Scientist: The target is an acyl carrier protein from a Clostridiaceae bacterium, and the binder is a nanobody.
Target sequence: MSSQEIFEEIRELIADQLGLEEENITMDSNIIDDLNADSLDIVDIVVTIENEYDISIPDEDAQRLATVGDAVDFIYQQNK
Starting nanobody, numbered straight through from its first residue: EVQLVESGGGLVQAGGSLRLSCVASGIILELVAMAWYRQPPGNERDWVATILAGRIDYADSVKGRFTVSRDNAKNTLYLQMNSLEPEDTATYYCWDEDNEIWGQGTLVTVSS

Predicted complex (target, then binder):
Amino acid sequence: MSSQEIFEEIRELIADQLGLEEENITMDSNIIDDLNADSLDIVDIVVTIENEYDISIPDEDAQRLATVGDAVDFIYQQNK
Amino acid sequence: EVQLVESGGGLVQAGGSLRLSCVASGIILELVAMAWYRQPPGNERDWVATILAGRIDYADSVKGRFTVSRDNAKNTLYLQMNSLEPEDTATYYCWDEDNEIWGQGTLVTVSS
């Protein structure tokens, strides 16, 4: 699965979870600072990603996923 | 159609530096997993570095000497090569991992 396809899916997922417009979400978007996610939003996003991509995201790795691009990169590396 | 054009190769003395460029069209480099590879004469292509979003990974043989960067406004990927050694002599390629597209390559020759 290409990194661009992952980005498009993650953008849609985050937009749905946070009630945002996809157009305002970029690779550089900080999930907390730019997209205003709270701690419950982060847990929900991580769980949704784990289920959608059938992967495990340990808490240590989840804490390093600050931007949308960080999430895309993590998913991309798991599917290599 | 995706195109990658490398440039900046040439002849350099050991200990020298070169900066390679890979200009892309048909893709947005920021959204794509990109890599640098090199092919020493008579050998297979070896992985040099990969970049996706803000993450850059390097082969052990080039860590600390080579630096990858990207200029999103120019849609250009760079490879800064410092402290060059004769063993770095190769044709260098940029690689679009998502679309599986190679550039034409640029030759780097490091003389002792």
Every structure and every binding outcome we discuss here is computed, not measured. Take the first mutation, Leu52 to His, in the nanobody's second binding loop (CDR2). Does it disrupt the association with the target?

Colleague: No, the association is predicted to be promoted, and by a large margin, so this mutant becomes the incumbent. Leu52 only makes nonpolar contact with the target's Ser3, Asp73 and Tyr76. His52 keeps those neighbors, adds Val72, and hydrogen-bonds to Ser3 and Asp73. Two other hydrogen bonds to Ser3 disappear, from the backbone of Ala33 and from Asp98. The likely reason for the net gain is that a polar ring suits this mixed patch better than a purely greasy chain.

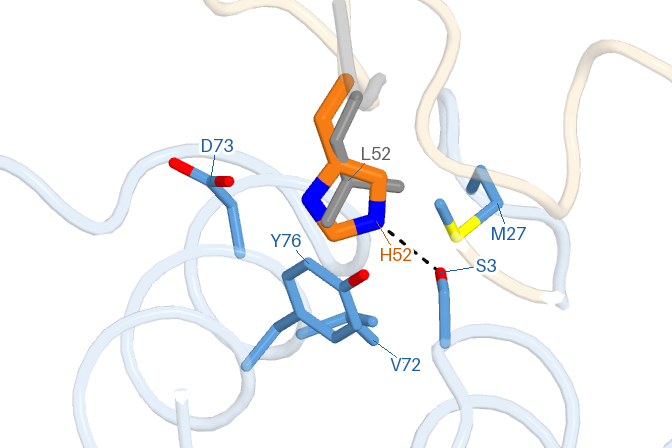
Close-up of Leu52 to His, with the old side chain gray, the new one orange, and target residues Ser3, Met27, Val72, Asp73 and Tyr76 blue. Dashes in these pictures mark polar contacts in a single prediction; the text counts only contacts that most of the models share.

Scientist: Now three mutations together: Arg55 to Thr in CDR2, with Glu97 to Arg and Asp98 to Glu in the third loop, CDR3. Is this mutant worth pursuing for binding?

Colleague: No, it is predicted to bind far worse, and the incumbent stays. In the incumbent, Arg55 forms a salt bridge with the target's Asp73, Glu97 rests against Tyr76, and Asp98 hydrogen-bonds to Tyr76 and to the backbone of Ser3. For the triple mutant, the model finds no placement it trusts. Losing the positive charge opposite Asp73 probably hurts, but the three changes can't be separated here.

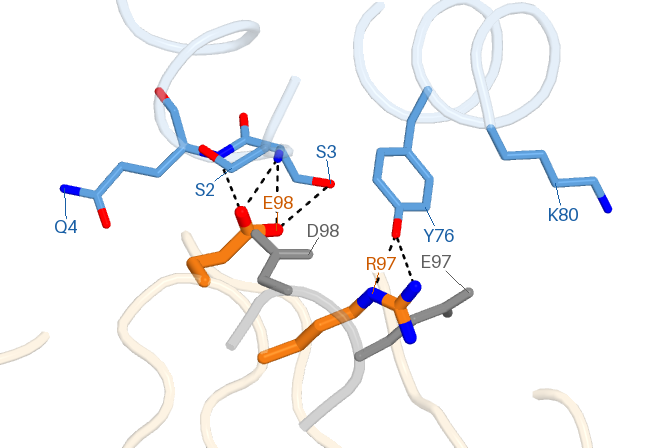
Close-up of Asp98 to Glu and Glu97 to Arg, with target residues Ser2, Ser3, Gln4, Tyr76 and Lys80.

Scientist: Another triple: Val32 to Phe in CDR1, His52 back to Leu in CDR2, and Glu100 to Lys in CDR3. Compare it with the incumbent: which binds the target more tightly?

Colleague: The incumbent, by a wide predicted margin, so nothing carries forward. His52 is the busiest of the three, with its hydrogen bonds to the target's Ser3 and Asp73. Val32 only grazes Ser3, and Glu100 has no steady contact. The mutant's pose is too uncertain to read. Giving up the polar ring at 52 fits the earlier gain from adding it, though Phe32 or Lys100 could share the blame.

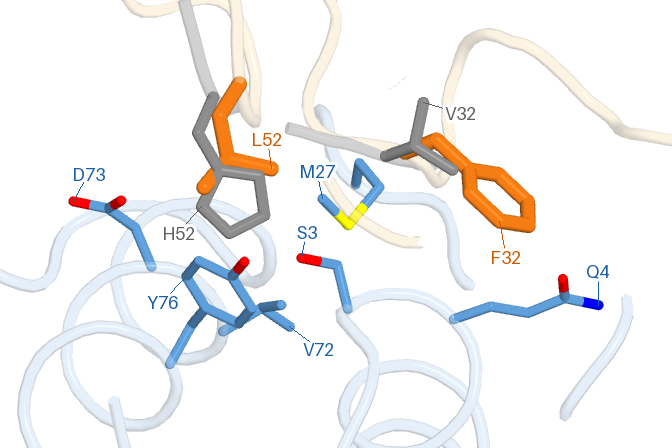
Close-up of His52 to Leu and Val32 to Phe, with target residues Ser3, Gln4, Met27, Val72, Asp73 and Tyr76.

Scientist: A single mutation in CDR3, then: Asp98 to Ile. Can you tell me whether binding to the target gets worse or better?

Colleague: Much worse, most likely, going by the predictions; the incumbent holds. Asp98 sits against the target's Ser2 and Ser3 and hydrogen-bonds to the Ser3 backbone and to Tyr76. Ile98 can't make side-chain hydrogen bonds, which is the probable reason that no dependable pose survives.

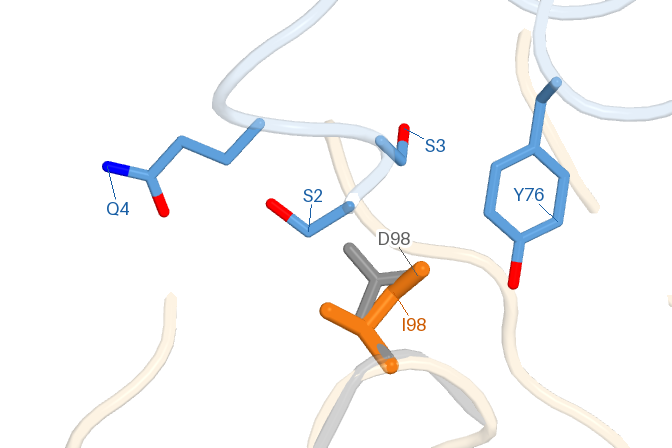
Close-up of Asp98 to Ile, laid onto the earlier design's pose, with target residues Ser2, Ser3, Gln4 and Tyr76.

Scientist: Three neighbors in CDR1 change at once: Leu31 to Gln, Val32 to Pro and Ala33 to Met. If we make these mutations, do we lose affinity?

Colleague: Yes, predicted affinity falls sharply, and the incumbent stays put. Leu31 lies against the target's Gln4, Phe7 and Met27, while its backbone hydrogen-bonds to Ser3 and to the backbone of Gln4. Ala33 touches Tyr76. None of this can be traced in the mutant, whose placement is unreliable. Proline's rigidity or methionine's bulk may be to blame, but the combination doesn't say which change matters.

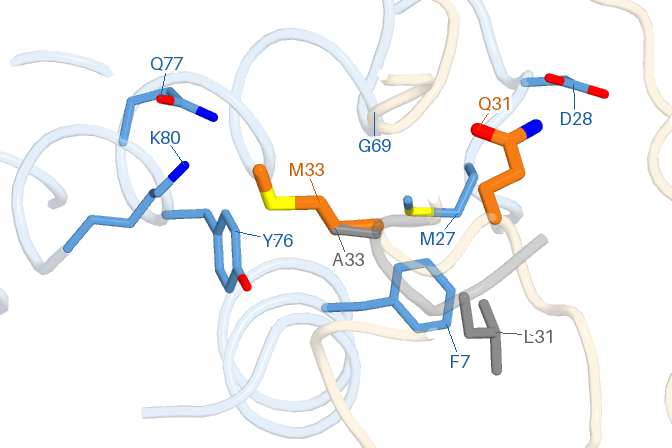
Close-up of Leu31 to Gln and Ala33 to Met, laid onto the earlier design's pose, with target residues including Phe7, Met27, Asp28, Gly69 and Tyr76.

Scientist: Take Leu31 to Gln by itself. Classify this mutant as affinity-enhancing, affinity-reducing, or neutral toward the target.

Colleague: Affinity-enhancing, by prediction, and it becomes the new incumbent. Gln31 keeps both backbone hydrogen bonds, to the target's Ser3 and Gln4, and still touches Phe7, though it gives up side-chain contact with Gln4 and Met27. Meanwhile the nearby Glu30 gains hydrogen bonds to the backbones of Met27 and Asp28. Those new bonds may be what pays for the lost nonpolar contact. It also means that Gln31 alone doesn't account for the triple mutant's failure.

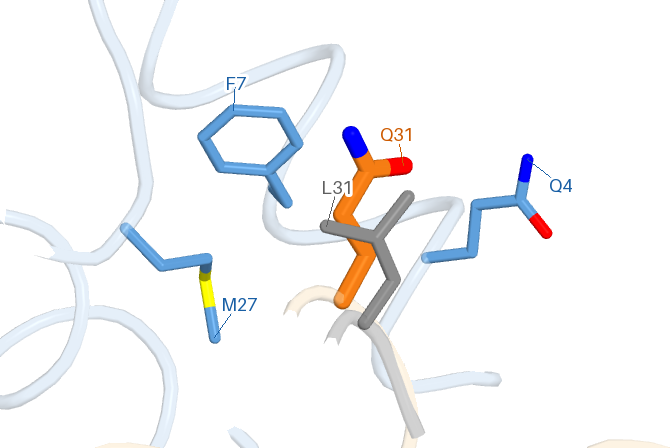
Close-up of Leu31 to Gln, with target residues Gln4, Phe7 and Met27.

Scientist: Back to CDR2, with Arg55 to Phe. Does this mutation disrupt the binder's association with the target?

Colleague: Yes, the association is predicted to be badly disrupted, and the incumbent is kept. Arg55 contacts the target's Asp73 and forms a salt bridge with it. Phe55 has no charge to offer, which probably explains why the model can't place the mutant with confidence.

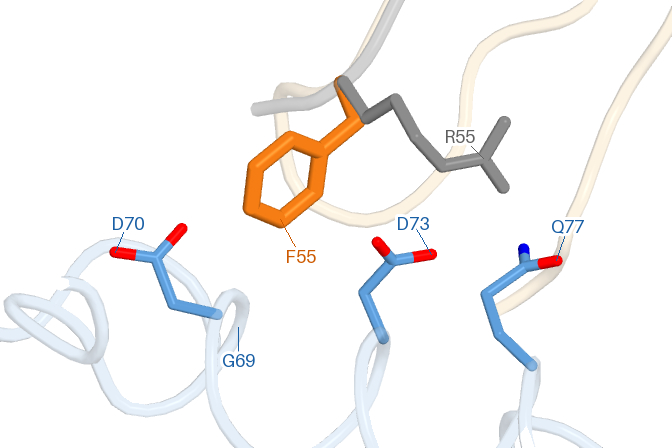
Close-up of Arg55 to Phe, laid onto the earlier design's pose, with target residues Gly69, Asp70, Asp73 and Gln77.

Scientist: What about Met34 to Leu, at the end of CDR1? Is that mutant worth pursuing for binding?

Colleague: Not for binding; it is predicted to be about equal, so the incumbent stays. Neither Met34 nor Leu34 has a steady contact with the target, and the swap trades one mid-sized nonpolar side chain for another. Little change is what one would expect.

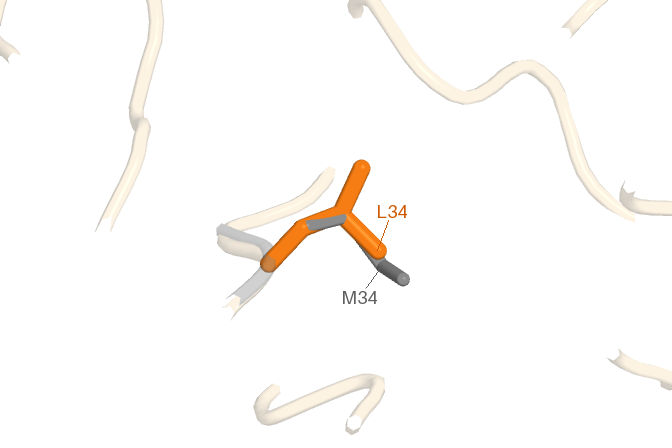
Close-up of Met34 to Leu, with no target residue close enough to be drawn.

Scientist: Val32 to Phe now stands alone in CDR1. Compare this mutant with the incumbent: which binds the target more tightly?

Colleague: The incumbent, and the predicted gap is large. Val32 only brushes the target's Ser3 and Gln4, so there is little contact to lose. The mutant has no trustworthy pose, and the contacts don't explain why; the much larger aromatic ring may simply not fit. Phe32 is therefore enough to cause a large loss without the partners it had earlier.

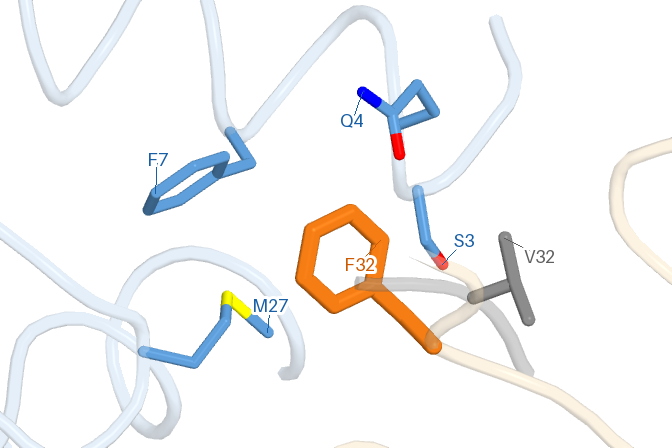
Close-up of Val32 to Phe, with target residues Ser3, Gln4, Phe7 and Met27.

Scientist: In CDR2, consider Ala53 to Leu. Can you tell me whether binding gets worse or better with this mutant?

Colleague: Far worse, most likely, on the predictions, and the incumbent remains. Ala53 is a small residue resting against the target's Gly69. With Leu53 the modelled placement is no longer dependable, and the probable cause is the extra bulk.

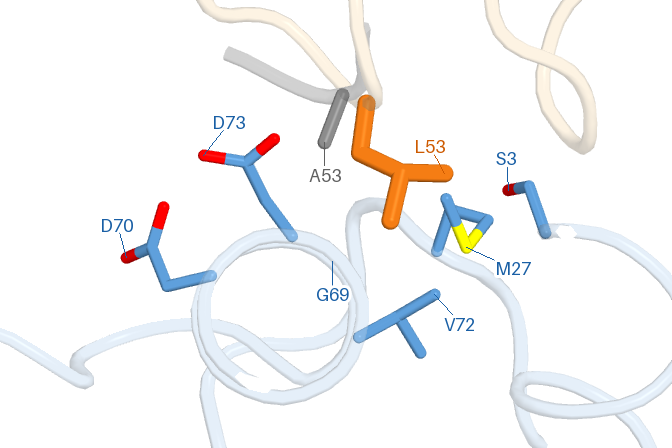
Close-up of Ala53 to Leu, laid onto the earlier design's pose, with target residues Ser3, Met27, Gly69, Asp70, Val72 and Asp73.

Scientist: Glu30, in CDR1, is an acid lying near the target's Asp28. If we make Glu30 to His, do we lose affinity?

Colleague: Yes, predicted affinity falls, though less drastically, and the incumbent stays. Glu30 hydrogen-bonds to the backbones of the target's Met27 and Asp28, despite the like charge of Asp28 nearby. His30 touches both residues and hydrogen-bonds to Asp28, but the bonds to the two backbones go. That loss seems to outweigh the relief of the charge clash.

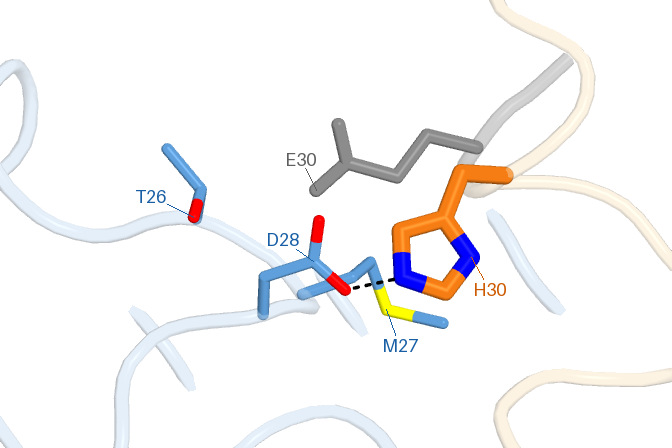
Close-up of Glu30 to His, with target residues Thr26, Met27 and Asp28.

Scientist: Asp98 to Thr, in CDR3, keeps a small polar side chain. Classify the mutant: affinity-enhancing, affinity-reducing, or neutral?

Colleague: Strongly affinity-reducing, by prediction, so the incumbent holds. Asp98 here hydrogen-bonds to the backbones of the target's Ser3 and Gln4 and rests against Ser2 and Ser3. Thr98 can still hydrogen-bond but lacks the negative charge, and no convincing pose comes out. Polarity alone doesn't appear to be enough.

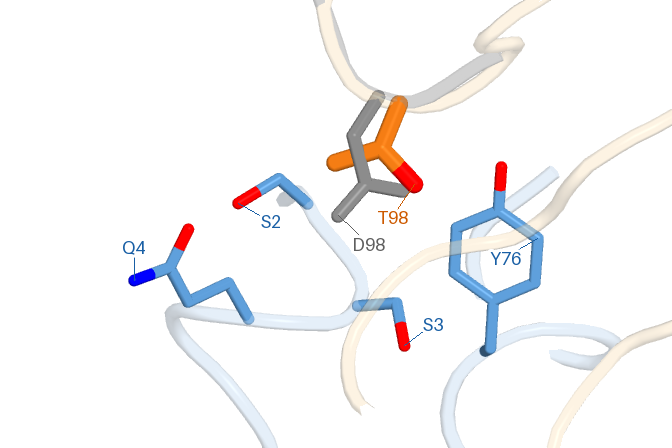
Close-up of Asp98 to Thr, laid onto the earlier design's pose, with target residues Ser2, Ser3, Gln4 and Tyr76.

Scientist: And Arg55 to Asp, in CDR2: does that mutation disrupt the association with the target?

Colleague: Yes, severely, according to the predictions, and the incumbent is untouched. Arg55's salt bridge with the target's Asp73 is replaced by two negative charges close together. Repulsion in place of attraction is the likely reason.

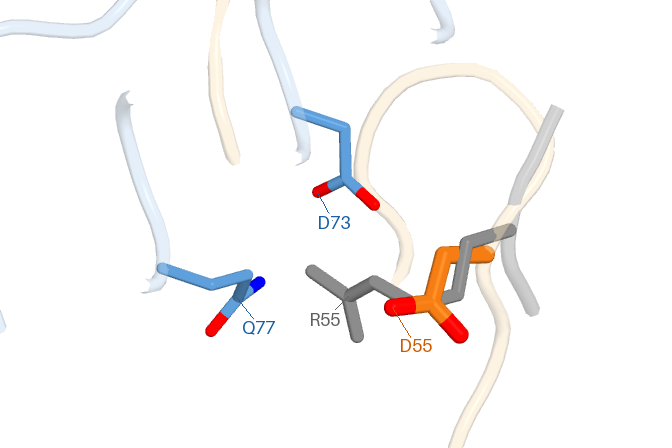
Close-up of Arg55 to Asp, with target residues Asp73 and Gln77.

Scientist: Next door in CDR2 is Gly54. Is the Gly54 to Arg mutant worth pursuing for binding?

Colleague: Yes, it is predicted to bind better, and it takes over as the incumbent. Gly54 has no steady contact with the target. Arg54 reaches Thr67 and forms a salt bridge with Asp70, so the gain probably comes from pairing a new positive charge with an acid that Arg55 doesn't engage.

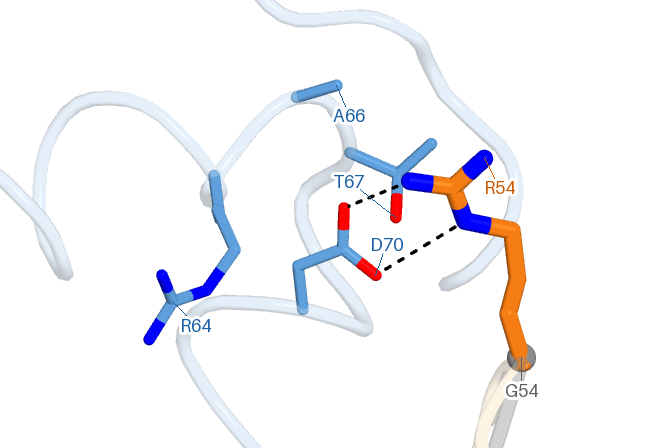
Close-up of Gly54 to Arg, with target residues Arg64, Ala66, Thr67 and Asp70.

Scientist: Return to CDR1 and make Gln31 to Val. Compare this mutant with the incumbent: which binds the target more tightly?

Colleague: The incumbent, by prediction, so Gln31 stays. Val31 touches more of the target, namely Ser3, Gln4, Phe7 and Met27, but the backbone hydrogen bonds to Ser3 and Gln4 are gone. So are bonds to Asp28 from Glu30 and Asn72. The added nonpolar contact apparently doesn't cover those losses.

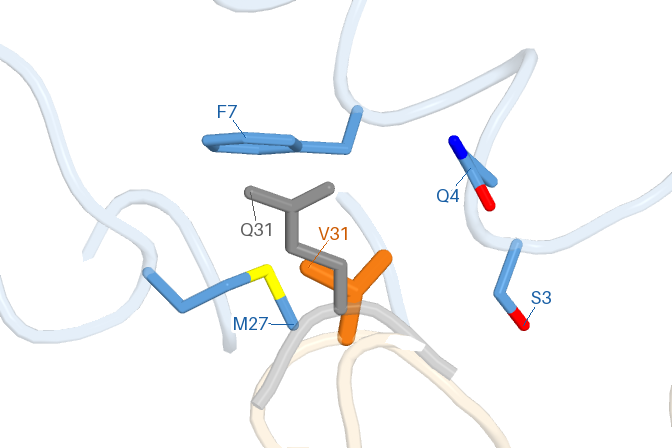
Close-up of Gln31 to Val, with target residues Ser3, Gln4, Phe7 and Met27.

Scientist: Try Gln31 to Val together with Val32 to Ser, also in CDR1, and Glu97 to Gln in CDR3. Can you tell me whether binding gets worse or better?

Colleague: Better, most likely, as the predictions have it, and this mutant becomes the incumbent. Val31 touches the target's Gln4, Phe7 and Met27, and this time the backbone bond to Ser3 is present. Ser32 still only grazes Ser3. Gln97 gives up Glu97's salt bridge with Lys80 but keeps its hydrogen bond to Tyr76, and Asp98 now bonds to Tyr76 too. Since Val31 alone does worse, the gain seems to need Ser32, Gln97 or both; which one is unresolved.

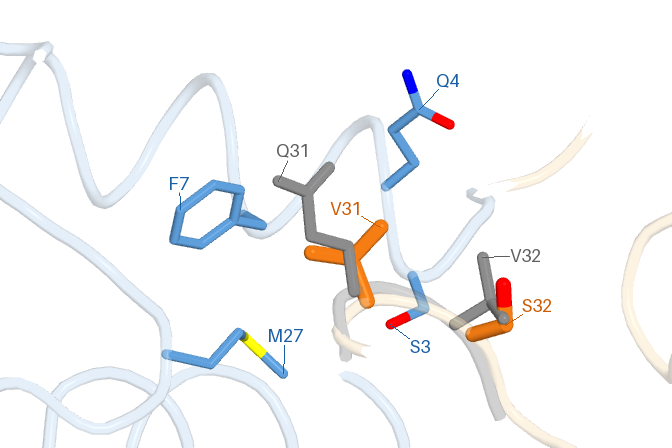
Close-up of Gln31 to Val and Val32 to Ser, with target residues Ser3, Gln4, Phe7 and Met27.

Scientist: With that background, Asp98 to Tyr in CDR3. If we make this mutation, do we lose affinity?

Colleague: Yes, a large predicted loss, and the incumbent stays. Asp98 hydrogen-bonds to the target's Tyr76 and the Ser3 backbone, and it touches Ser2. Tyr98 is far bulkier and uncharged, which likely explains why the model settles on no clear pose.

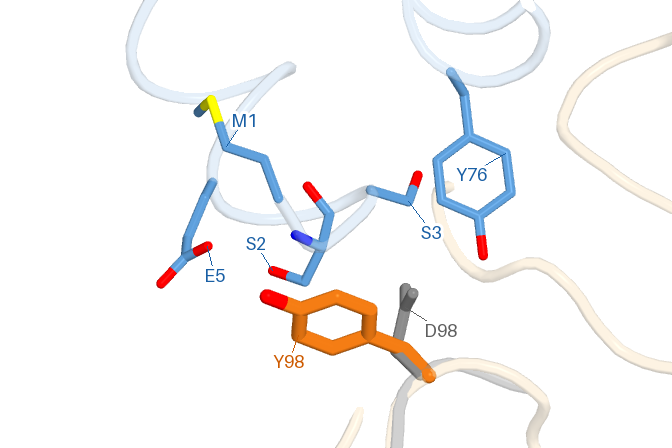
Close-up of Asp98 to Tyr, laid onto the earlier design's pose, with target residues Met1, Ser2, Ser3, Glu5 and Tyr76.

Scientist: Ala53 to Val, in CDR2, is a smaller step up in size than Leu. Classify the mutant: affinity-enhancing, affinity-reducing, or neutral?

Colleague: Affinity-reducing, by prediction, though not as severely as Leu53, and the incumbent is retained. Val53 touches the target's Met27 and Asp73 as well as Gly69, yet Glu30 loses its hydrogen bond to the Met27 backbone. The extra bulk may cost more than its contacts return.

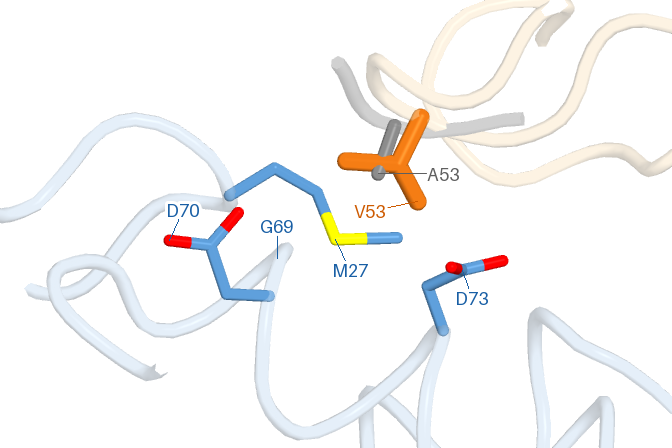
Close-up of Ala53 to Val, with target residues Met27, Gly69, Asp70 and Asp73.

Scientist: Which design stands at the end, and how does it differ from the start?

Colleague: The incumbent carrying Val31, Ser32, His52, Arg54 and Gln97 is the overall best, predicted to bind far better than the starting nanobody.
Final nanobody: EVQLVESGGGLVQAGGSLRLSCVASGIILEVSAMAWYRQPPGNERDWVATIHARRIDYADSVKGRFTVSRDNAKNTLYLQMNSLEPEDTATYYCWDQDNEIWGQGTLVTVSS

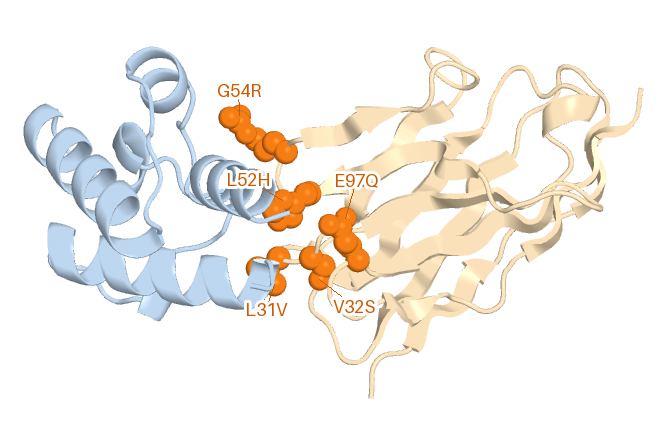
The whole final complex, target pale blue and binder pale orange, with the side chains that differ from the start shown as orange spheres.

Scientist: So what does this target want from a binder?

Colleague: The predictions favor positive charge in CDR2, facing the target's acids: Arg55 for Asp73 and Arg54 for Asp70. Phe and Asp at 55 both fail badly, as does Thr in a combination. Beside them, position 52 favors a polar ring that can hydrogen-bond to Ser3 and Asp73, and position 53 favors something as small as Ala.

Scientist: And the other two loops?

Colleague: In CDR3, the predictions favor keeping Asp98, a short acid serving Ser3 and Tyr76. Ile, Thr and Tyr each fail there, and Glu fails in company, so its own effect is unknown. Gln97 is favored only as part of a combination. In CDR1, Glu30 is preferred over His for its bonds to the Met27 and Asp28 backbones. Position 31 depends on context: Gln improves on Leu, while Val helps only alongside Ser32 and Gln97.

Scientist: What should a designer avoid?

Colleague: Going by the predictions, avoid Phe at 32, extra bulk at 53, and any loss of charge at 55 or 98. Pro32, Met33 and Lys100 appear only in failed combinations, so they remain suspects. Position 34 makes no steady contact, and Leu there changes little.